# Self-test: a nanobody against a helical, lysine-edged surface

A greasy patch on a protein's surface wants a dry, close-fitting partner. Lysines at its edge want negative charge or hydrogen bonds instead. A binder for such a site has to offer both, each in the right place, without side chains too bulky for the space between the two proteins.

The target is a DUF982 domain-containing protein from the Rhizobium/Agrobacterium group, and the binder is a nanobody. Every verdict on binding below rests on a predicted interface score, and the structures are models too; nothing here has been measured. Residues are numbered sequentially along each chain, so the binder's numbers may differ from standard antibody schemes.

Target sequence: MHPNEIPKPTEIEWQPVMVTFPDGRVHKICGPLEAFEVLSCEPEDKLYLNAKLCCRLAMERKMSADKARLAFIAATLERMLKVV

Starting design: QVQLQESGGGLVQPGGSLRLSCAASGLISSINMTSWYRQAPGKERELVATTISAGNVTQYADSVKGRFTISRDNAKNTVSLQMNSLKPEDTAVYYCNLDDLRDDTIDDYWGQGTQVTVSS

The two are predicted to dock like this:
């Protein structure tokens, strides 16, 4: 391990988020890059766009990873409640 | 232009409680994140708690989990931080921060800060 090495944008991680899609599949999302990619595979939505912007800013170190994670969780909540 | 006004700071004994409030004025989009930060003398500003208007999702720094509660009152455009079981290390200036998530930009606003002093 290199104790003084700064993580690259793609290596930025956060406390994992478990996302359950409507078909029952579960993805474990460990950082803003994975979150950005997951949201990019979905039809455009205002919350998804905002979360992707937050994820990009976190990778650029212009936003806290914790804030970007929160925006991602908020954006994905609708899919976790698909039946109701 | 959004303006933020903090209130509720003060002097309290260890183990006591305070409730901070952050009132926002001006045009705010329906999607926003409001955070509390704190800065103790000689230290860097640290994120304490965040709430986002969509989904009622919150997050806390490990040092305050179980003791602090962030809450939102959308009717009053106010976010509060209930601080229980206060410790001397919670002594700091507490700042309200709002990230307004507009179409393709994020607008960032800060309050003036409110002093919290926990004296032993």
């Amino acid at each position: 391990m290199h104790p003084n090495e700064i993580p690259k944008p793609t290596e930025i991680e956060w406390q994992p988020v478990m996302v359950t899609f409507p078909d029952g599949r579960v993805h474990k999302i460990c950082g803003p890059l994975e979150a950005f990619e997951v949201l990019s595979c979905e039809p455009e939505d205002k919350l998804y766009l905002n979360a992707k912007l937050c994820c990009r800013l976190a990778m650029e170190r212009k936003m806290s990873a914790d804030k970007a994670r929160l925006a991602f969780i908020a954006a994905t909540l609708e899919r976790m409640l698909k039946v109701v | 232009q959004v303006q933020l006004q903090e209130s509720g700071g003060g002097l309290v004994q260890p183990g006591g409680s305070l409730r901070l409030s952050c009132a926002a004025s001006g045009l705010i989009s329906s999607i926003n994140m409001t955070s509390w930060y704190r800065q103790a003398p000689g230290k860097e500003r640290e994120l304490v708690a965040t709430t986002i208007s969509a989904g009622n999702v919150t997050q806390y720094a490990d040092s305050v989990k179980g003791r602090f509660t962030i809450s939102r009152d959308n009717a009053k455009n106010t976010v509060s931080l209930q601080m229980n079981s206060l410790k001397p290390e919670d002594t700091a200036v507490y700042y309200c921060n709002l990230d307004d998530l507009r179409d393709d930009t994020i607008d960032d606003y800060w309050g003036q800060g409110t002093q919290v002093t926990v004296s032993s």

The target's site is mostly helical. Its greasy part includes L47, L53, C54, L57, L70, A71, I73, A74 and L77, while K46, D66, K67, R69 and E78 supply charge. The starting design is the first incumbent. For each mutant, try to guess the outcome before reading the answer.

## T105N

Q: T105, in the binder's CDR3, lies near the target's L53. What does the substitution T105N do?

A: The mutant is level with the incumbent by the score, so the incumbent stays. T105 makes only slight contact with L53, and so does N105. One small polar side chain replaces another at the margin, which probably explains why little changes.

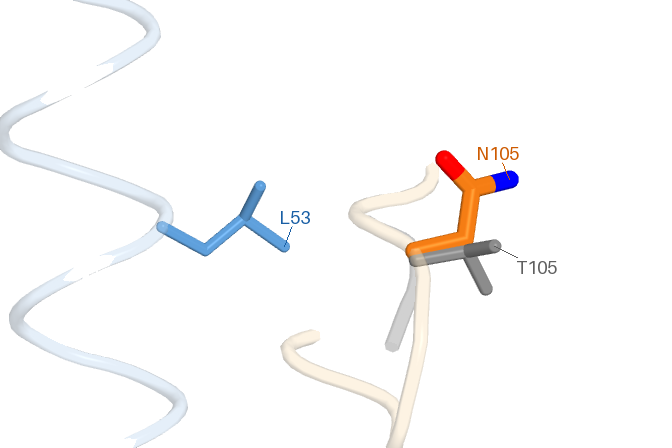
T105N in close-up, with the target's L53. Each close-up shows one of several predicted models, with close polar atoms joined by dashes; the text counts only contacts that most of the models share.

## M33Q

Q: M33, in CDR1, rests against the target's M63 and K67. How does M33Q fare?

A: It is inferior by the score and is not kept. Q33 hydrogen-bonds to the backbone of K67 and touches K67 and L70, but contact with M63 goes. Elsewhere, Q59 loses its contact with D66, and D103 its salt bridge with K46. The likely problem is a polar side chain replacing a greasy one.

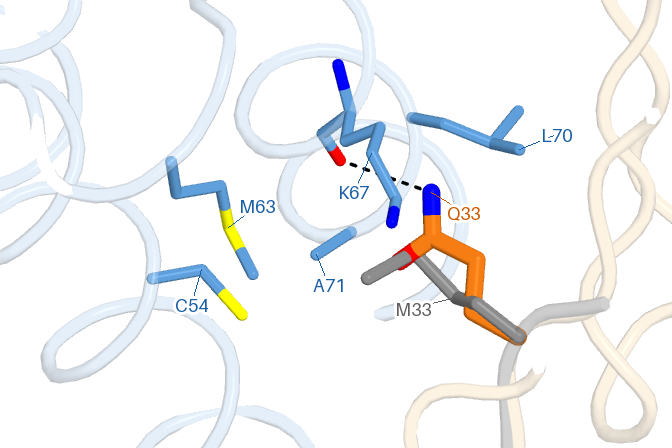
M33Q in close-up, with the target's C54, M63, K67, L70 and A71.

## Q59V

Q: Q59, in CDR2, sits against the target's D66 and L70. What follows from Q59V?

A: The mutant is predicted to bind much more weakly, and the incumbent stands. The model offers no pose reliable enough to show what V59 touches. Valine is shorter and cannot hydrogen-bond through its side chain, so it probably suits the polar neighborhood of D66 less well.

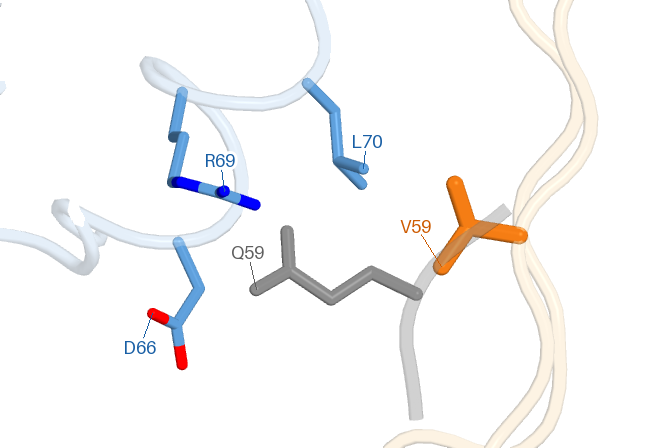
Q59V in close-up, with the target's D66, R69 and L70.

## G55T

Q: G55, in CDR2, has no side chain and only grazes the target's L77. What does G55T change?

A: The mutant is less likely to bind, by the model, and is dropped. T55 does gain contact with A74 and L77. In exchange, Y37 loses its contact with K67, I52 with A71 and V57 with A74. The added bulk may disturb neighbors that were already well placed.

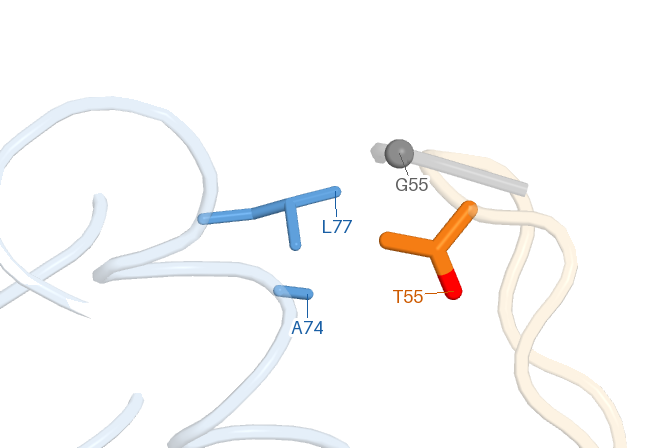
G55T in close-up, with the target's A74 and L77.

## D99S

Q: D99, in CDR3, forms a salt bridge with the target's K67. Is D99S an acceptable exchange?

A: It makes a poorer predicted binder, so D99 remains. S99 still hydrogen-bonds to K67 but carries no charge to pair with the lysine. Y37 also loses both its hydrogen bond to K67 and its contact there. Losing the negative charge is the plainest likely cause.

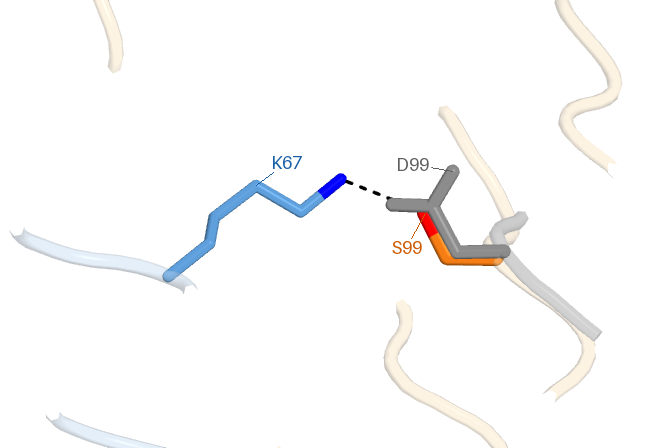
D99S in close-up, with the target's K67.

## D103L

Q: D103, also in CDR3, forms a salt bridge with the target's K46. What happens with D103L?

A: Almost nothing changes: the mutant is about as likely to bind as the incumbent, by the model, and is not adopted. L103 gives up the salt bridge for light contact with K46, L49 and N50. That bridge seems to contribute little to the prediction.

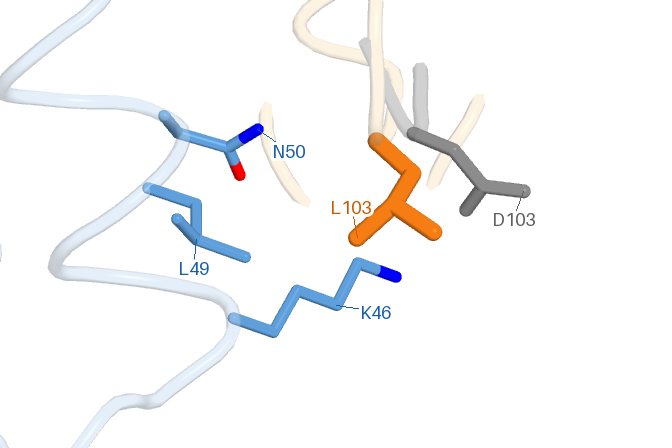
D103L in close-up, with the target's K46, L49 and N50.

## S35E

Q: S35, in CDR1, is small and only just reaches the target's K67. What does S35E do, given that glutamate could attract a lysine?

A: The mutant is far inferior by the score, and S35 stays. No dependable pose emerges, so E35 has no contacts to read. Opposite charge alone evidently does not rescue it; the larger, charged side chain may simply not fit here.

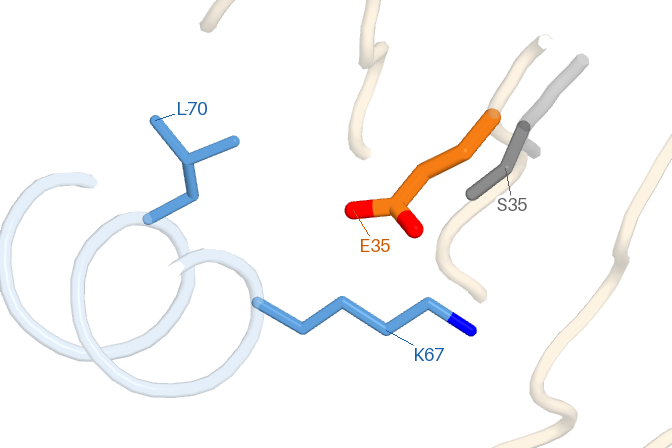
S35E in close-up, with the target's K67 and L70.

## T50R

Q: T50, in CDR2, touches the target's L70. How does the model judge T50R?

A: As a much poorer predicted binder, so the incumbent holds. The predicted pose is too uncertain to assign contacts to R50. Arginine is much larger than threonine, and size is a probable reason for the failure.

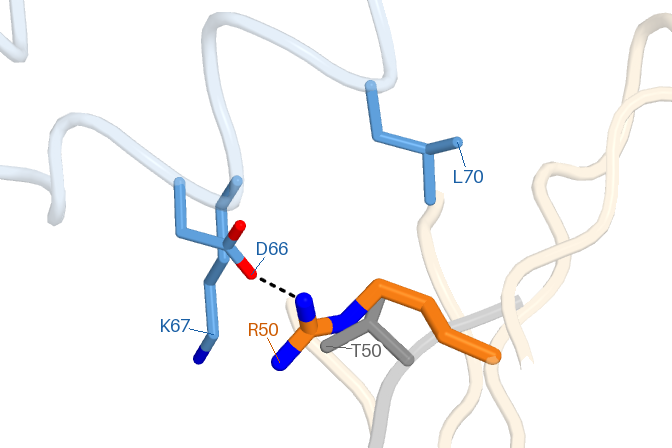
T50R in close-up, with the target's D66, K67 and L70.

## I31W

Q: I31, in CDR1, lies against the target's K46 and L47. Does I31W alter the prediction?

A: Not noticeably; the two are predicted to bind about equally tightly, and I31 is retained. W31 shifts to N50, C54 and A71, while V57 loses contact with I73 and D103 its salt bridge with K46. Gains and losses may roughly cancel.

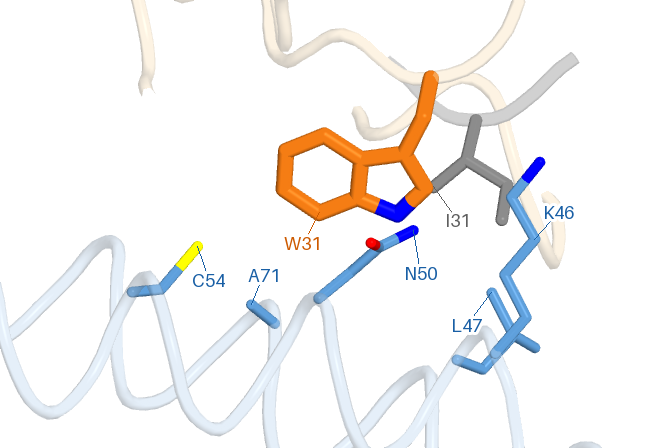
I31W in close-up, with the target's K46, L47, N50, C54 and A71.

## N97D

Q: N97, in CDR3, hydrogen-bonds to the target's K67. What comes of N97D, which adds a negative charge?

A: By the score it is neither superior nor inferior to any real degree, and it is not carried forward. D97 turns the hydrogen bond into a salt bridge with the same lysine. Since D99 already pairs with K67, a second acid may add little.

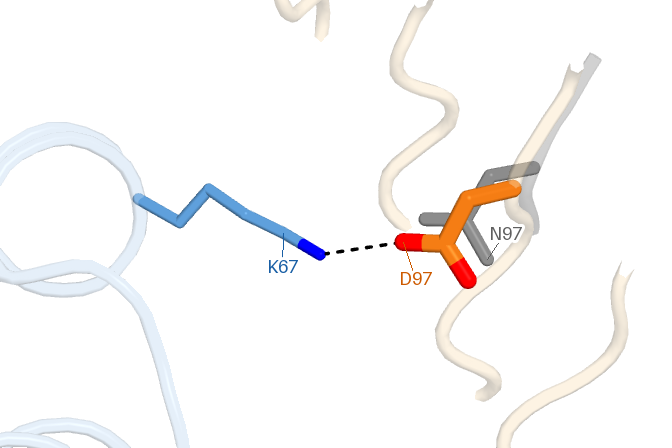
N97D in close-up, with the target's K67.

## D99R

Q: D99 returns, still in its salt bridge with the target's K67. What is the effect of D99R?

A: The mutant is much less likely to bind, by the model, and D99 stays. There is no trustworthy pose from which to read new contacts. Arginine would bring positive charge to a lysine, so repulsion is the likely cause, in keeping with the smaller but plain drop for uncharged S99.

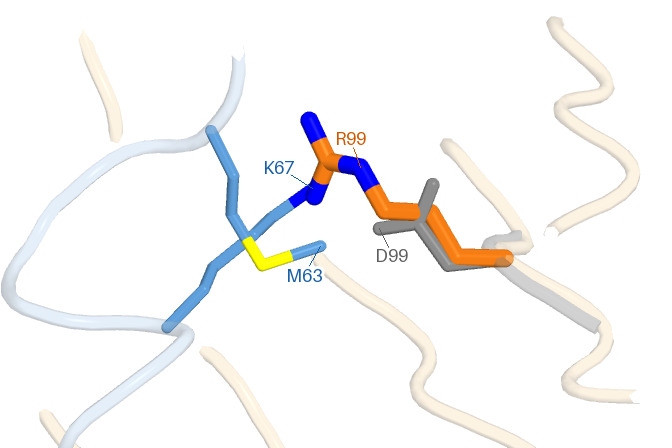
D99R in close-up, the mutant laid onto the earlier design's pose, with the target's M63 and K67.

## I106R

Q: I106, in CDR3, is surrounded by the target's L53, C54, L57 and M63. What does I106R do there?

A: It is predicted to bind far more weakly, and the incumbent is unchanged. The model does not settle on a convincing pose for R106. A charged side chain is a poor match for such greasy surroundings, which probably accounts for the fall.

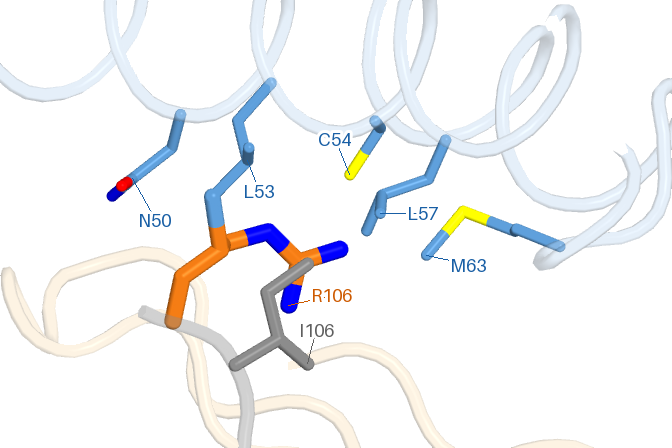
I106R in close-up, with the target's N50, L53, C54, L57 and M63.

## T50F

Q: T50 touches the greasy L70 of the target. Does an aromatic side chain, in T50F, suit it?

A: No: this is a far poorer predicted binder, and T50 is kept. Once more the pose is too doubtful to yield contacts. F50 is greasy where R50 is charged, yet both fail badly, so their shared bulk is the likelier problem.

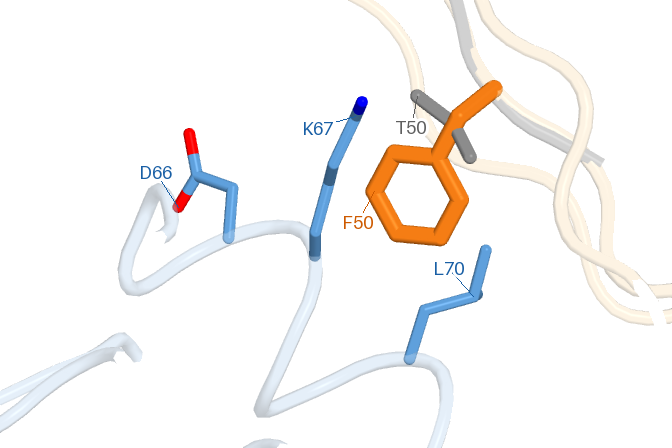
T50F in close-up, the mutant laid onto the earlier design's pose, with the target's D66, K67 and L70.

## I31L

Q: I31 touches the target's K46 and L47. What does the subtle substitution I31L do?

A: The score barely separates mutant and incumbent, so I31 stays for now. L31 keeps L47 but exchanges K46 for N50, and Q59 gains a hydrogen bond to R69. The two side chains are equally greasy and equal in size, which fits the small effect.

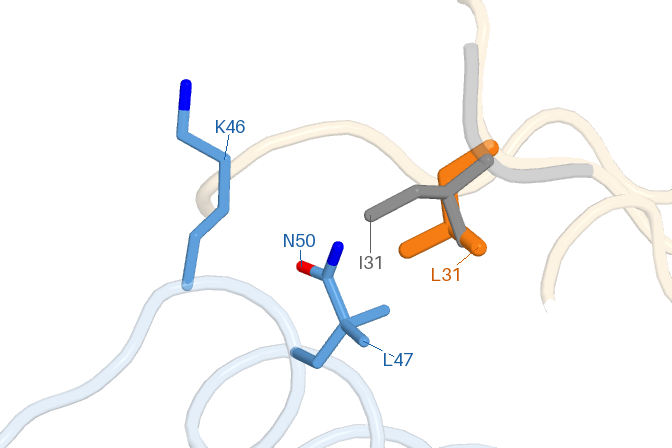
I31L in close-up, with the target's K46, L47 and N50.

## L101F

Q: L101, in CDR3, sits on the target's N50 and C54. What does L101F bring?

A: The mutant is superior by the score and becomes the new incumbent. F101 touches the same two residues, while Y37 loses contact with K67 and V57 with I73. The contact list therefore does not explain the gain; a broader aromatic surface over C54 is one possibility.

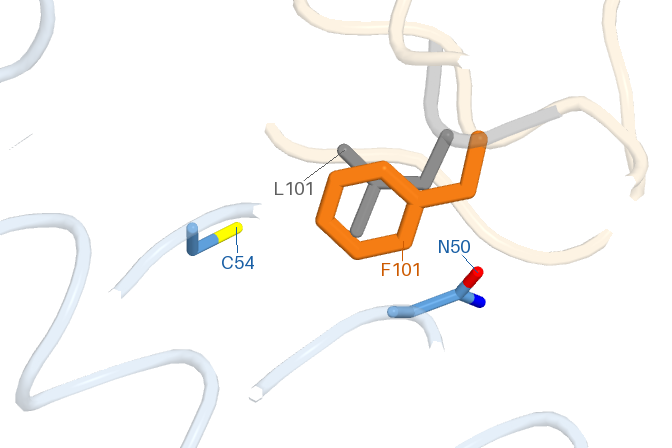
L101F in close-up, with the target's N50 and C54.

## M33F

Q: With F101 in place, M33 still touches the target's M63 and K67. What does M33F do?

A: It is much inferior by the score and is rejected. F33 reaches more of the target, adding C54, L70 and A71, and V57 regains I73. But L47 of the binder loses K67, Q59 loses L70 and I106 loses C54. The rigid, bulkier ring may crowd its neighbors.

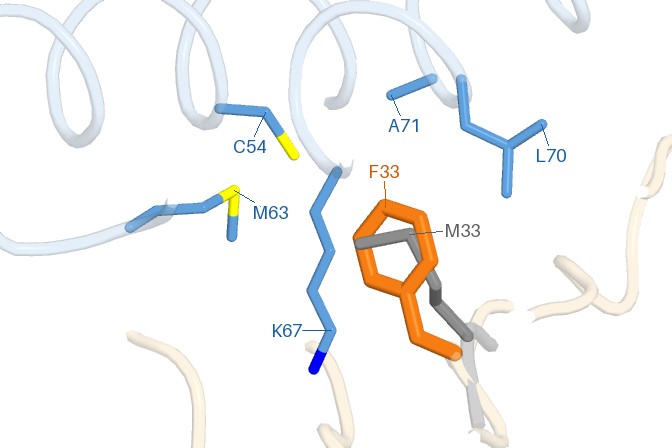
M33F in close-up, with the target's C54, M63, K67, L70 and A71.

## I31L, with F101 in place

Q: In the new incumbent, I31 touches only the target's L47. Does I31L behave differently now?

A: Yes: it is predicted to bind more tightly, and L31 is carried forward. L31 touches both K46 and L47, and the backbones of R102 and D103 gain hydrogen bonds to K46. These new contacts may underlie the gain, though why they appear only alongside F101 is unclear.

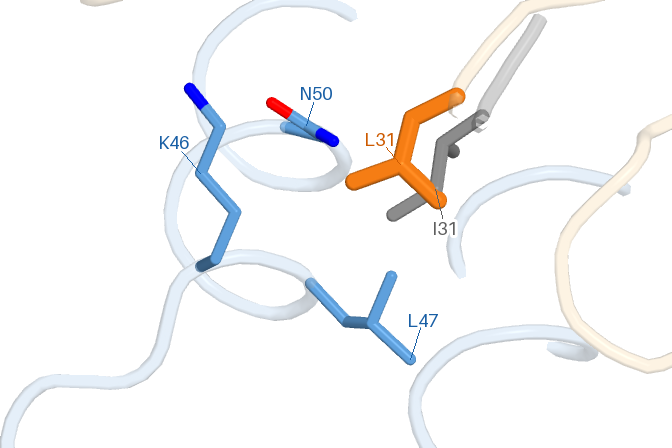
I31L in close-up, with the target's K46, L47 and N50.

## G55Y

Q: In this incumbent, G55 makes a backbone hydrogen bond to the target's E78. What does G55Y do?

A: The mutant is far less likely to bind, by the model, so G55 stays. Y55 touches A74 and L77, but the bond to E78 goes, as do L31's contact with K46 and the backbone bonds from R102 and D103. As with T55, added bulk seems costly.

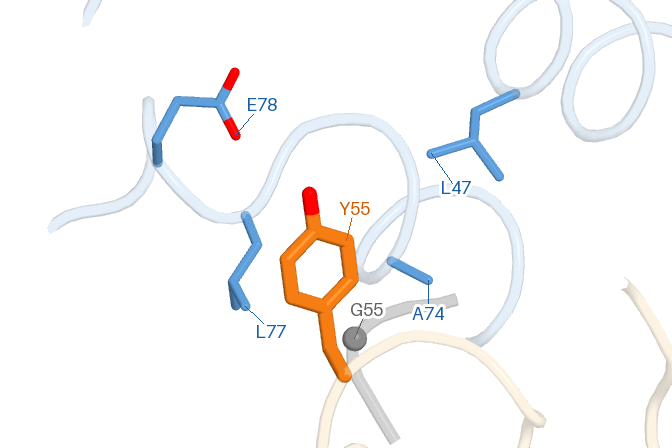
G55Y in close-up, with the target's L47, A74, L77 and E78.

## The resulting design

The overall best is the starting design with I31L + L101F. It is a far better predicted binder than the start, although the model is only moderately confident in its interface.

Final design: QVQLQESGGGLVQPGGSLRLSCAASGLISSLNMTSWYRQAPGKERELVATTISAGNVTQYADSVKGRFTISRDNAKNTVSLQMNSLKPEDTAVYYCNLDDFRDDTIDDYWGQGTQVTVSS

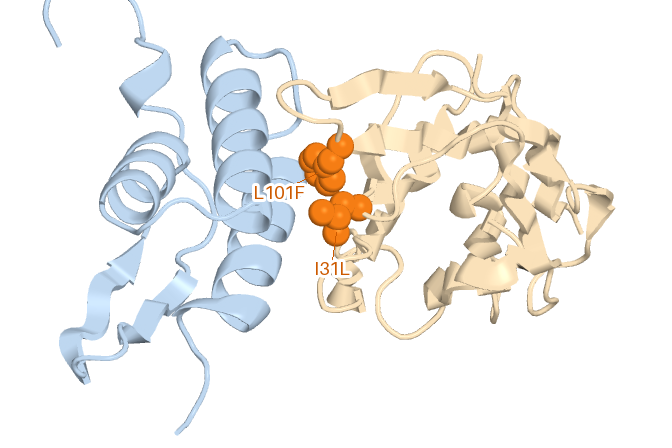
The whole final complex, with the target in pale blue, the binder in pale orange and the side chains that differ from the start as orange spheres.

## What this target wants from a binder

The predictions favor a greasy core with a few well-placed polar partners. I106 belongs among L53, C54 and L57, where a charged arginine fails. At 101, beside N50 and C54, phenylalanine is preferred to leucine. Position 31, near K46 and L47, accepts several greasy side chains, and leucine helps only once F101 is present.

K67 favors a negative charge at 99: serine is worse there and arginine much worse. At 97, asparagine and aspartate serve equally well. The side chain of D103 appears dispensable, since leucine matches it. Q59, which hydrogen-bonds to the backbone of D66 in the final model, should not give way to valine.

Bulk is the main thing to avoid. Position 50 favors small threonine over arginine or phenylalanine, and position 55 favors glycine over threonine or tyrosine. Methionine at 33 outdoes both polar glutamine and bulky phenylalanine. S35 does not tolerate glutamate, though with one substitution tried, size and charge cannot be told apart. Extra contacts alone are a poor guide: T55, F33 and Y55 all gain some and still score worse.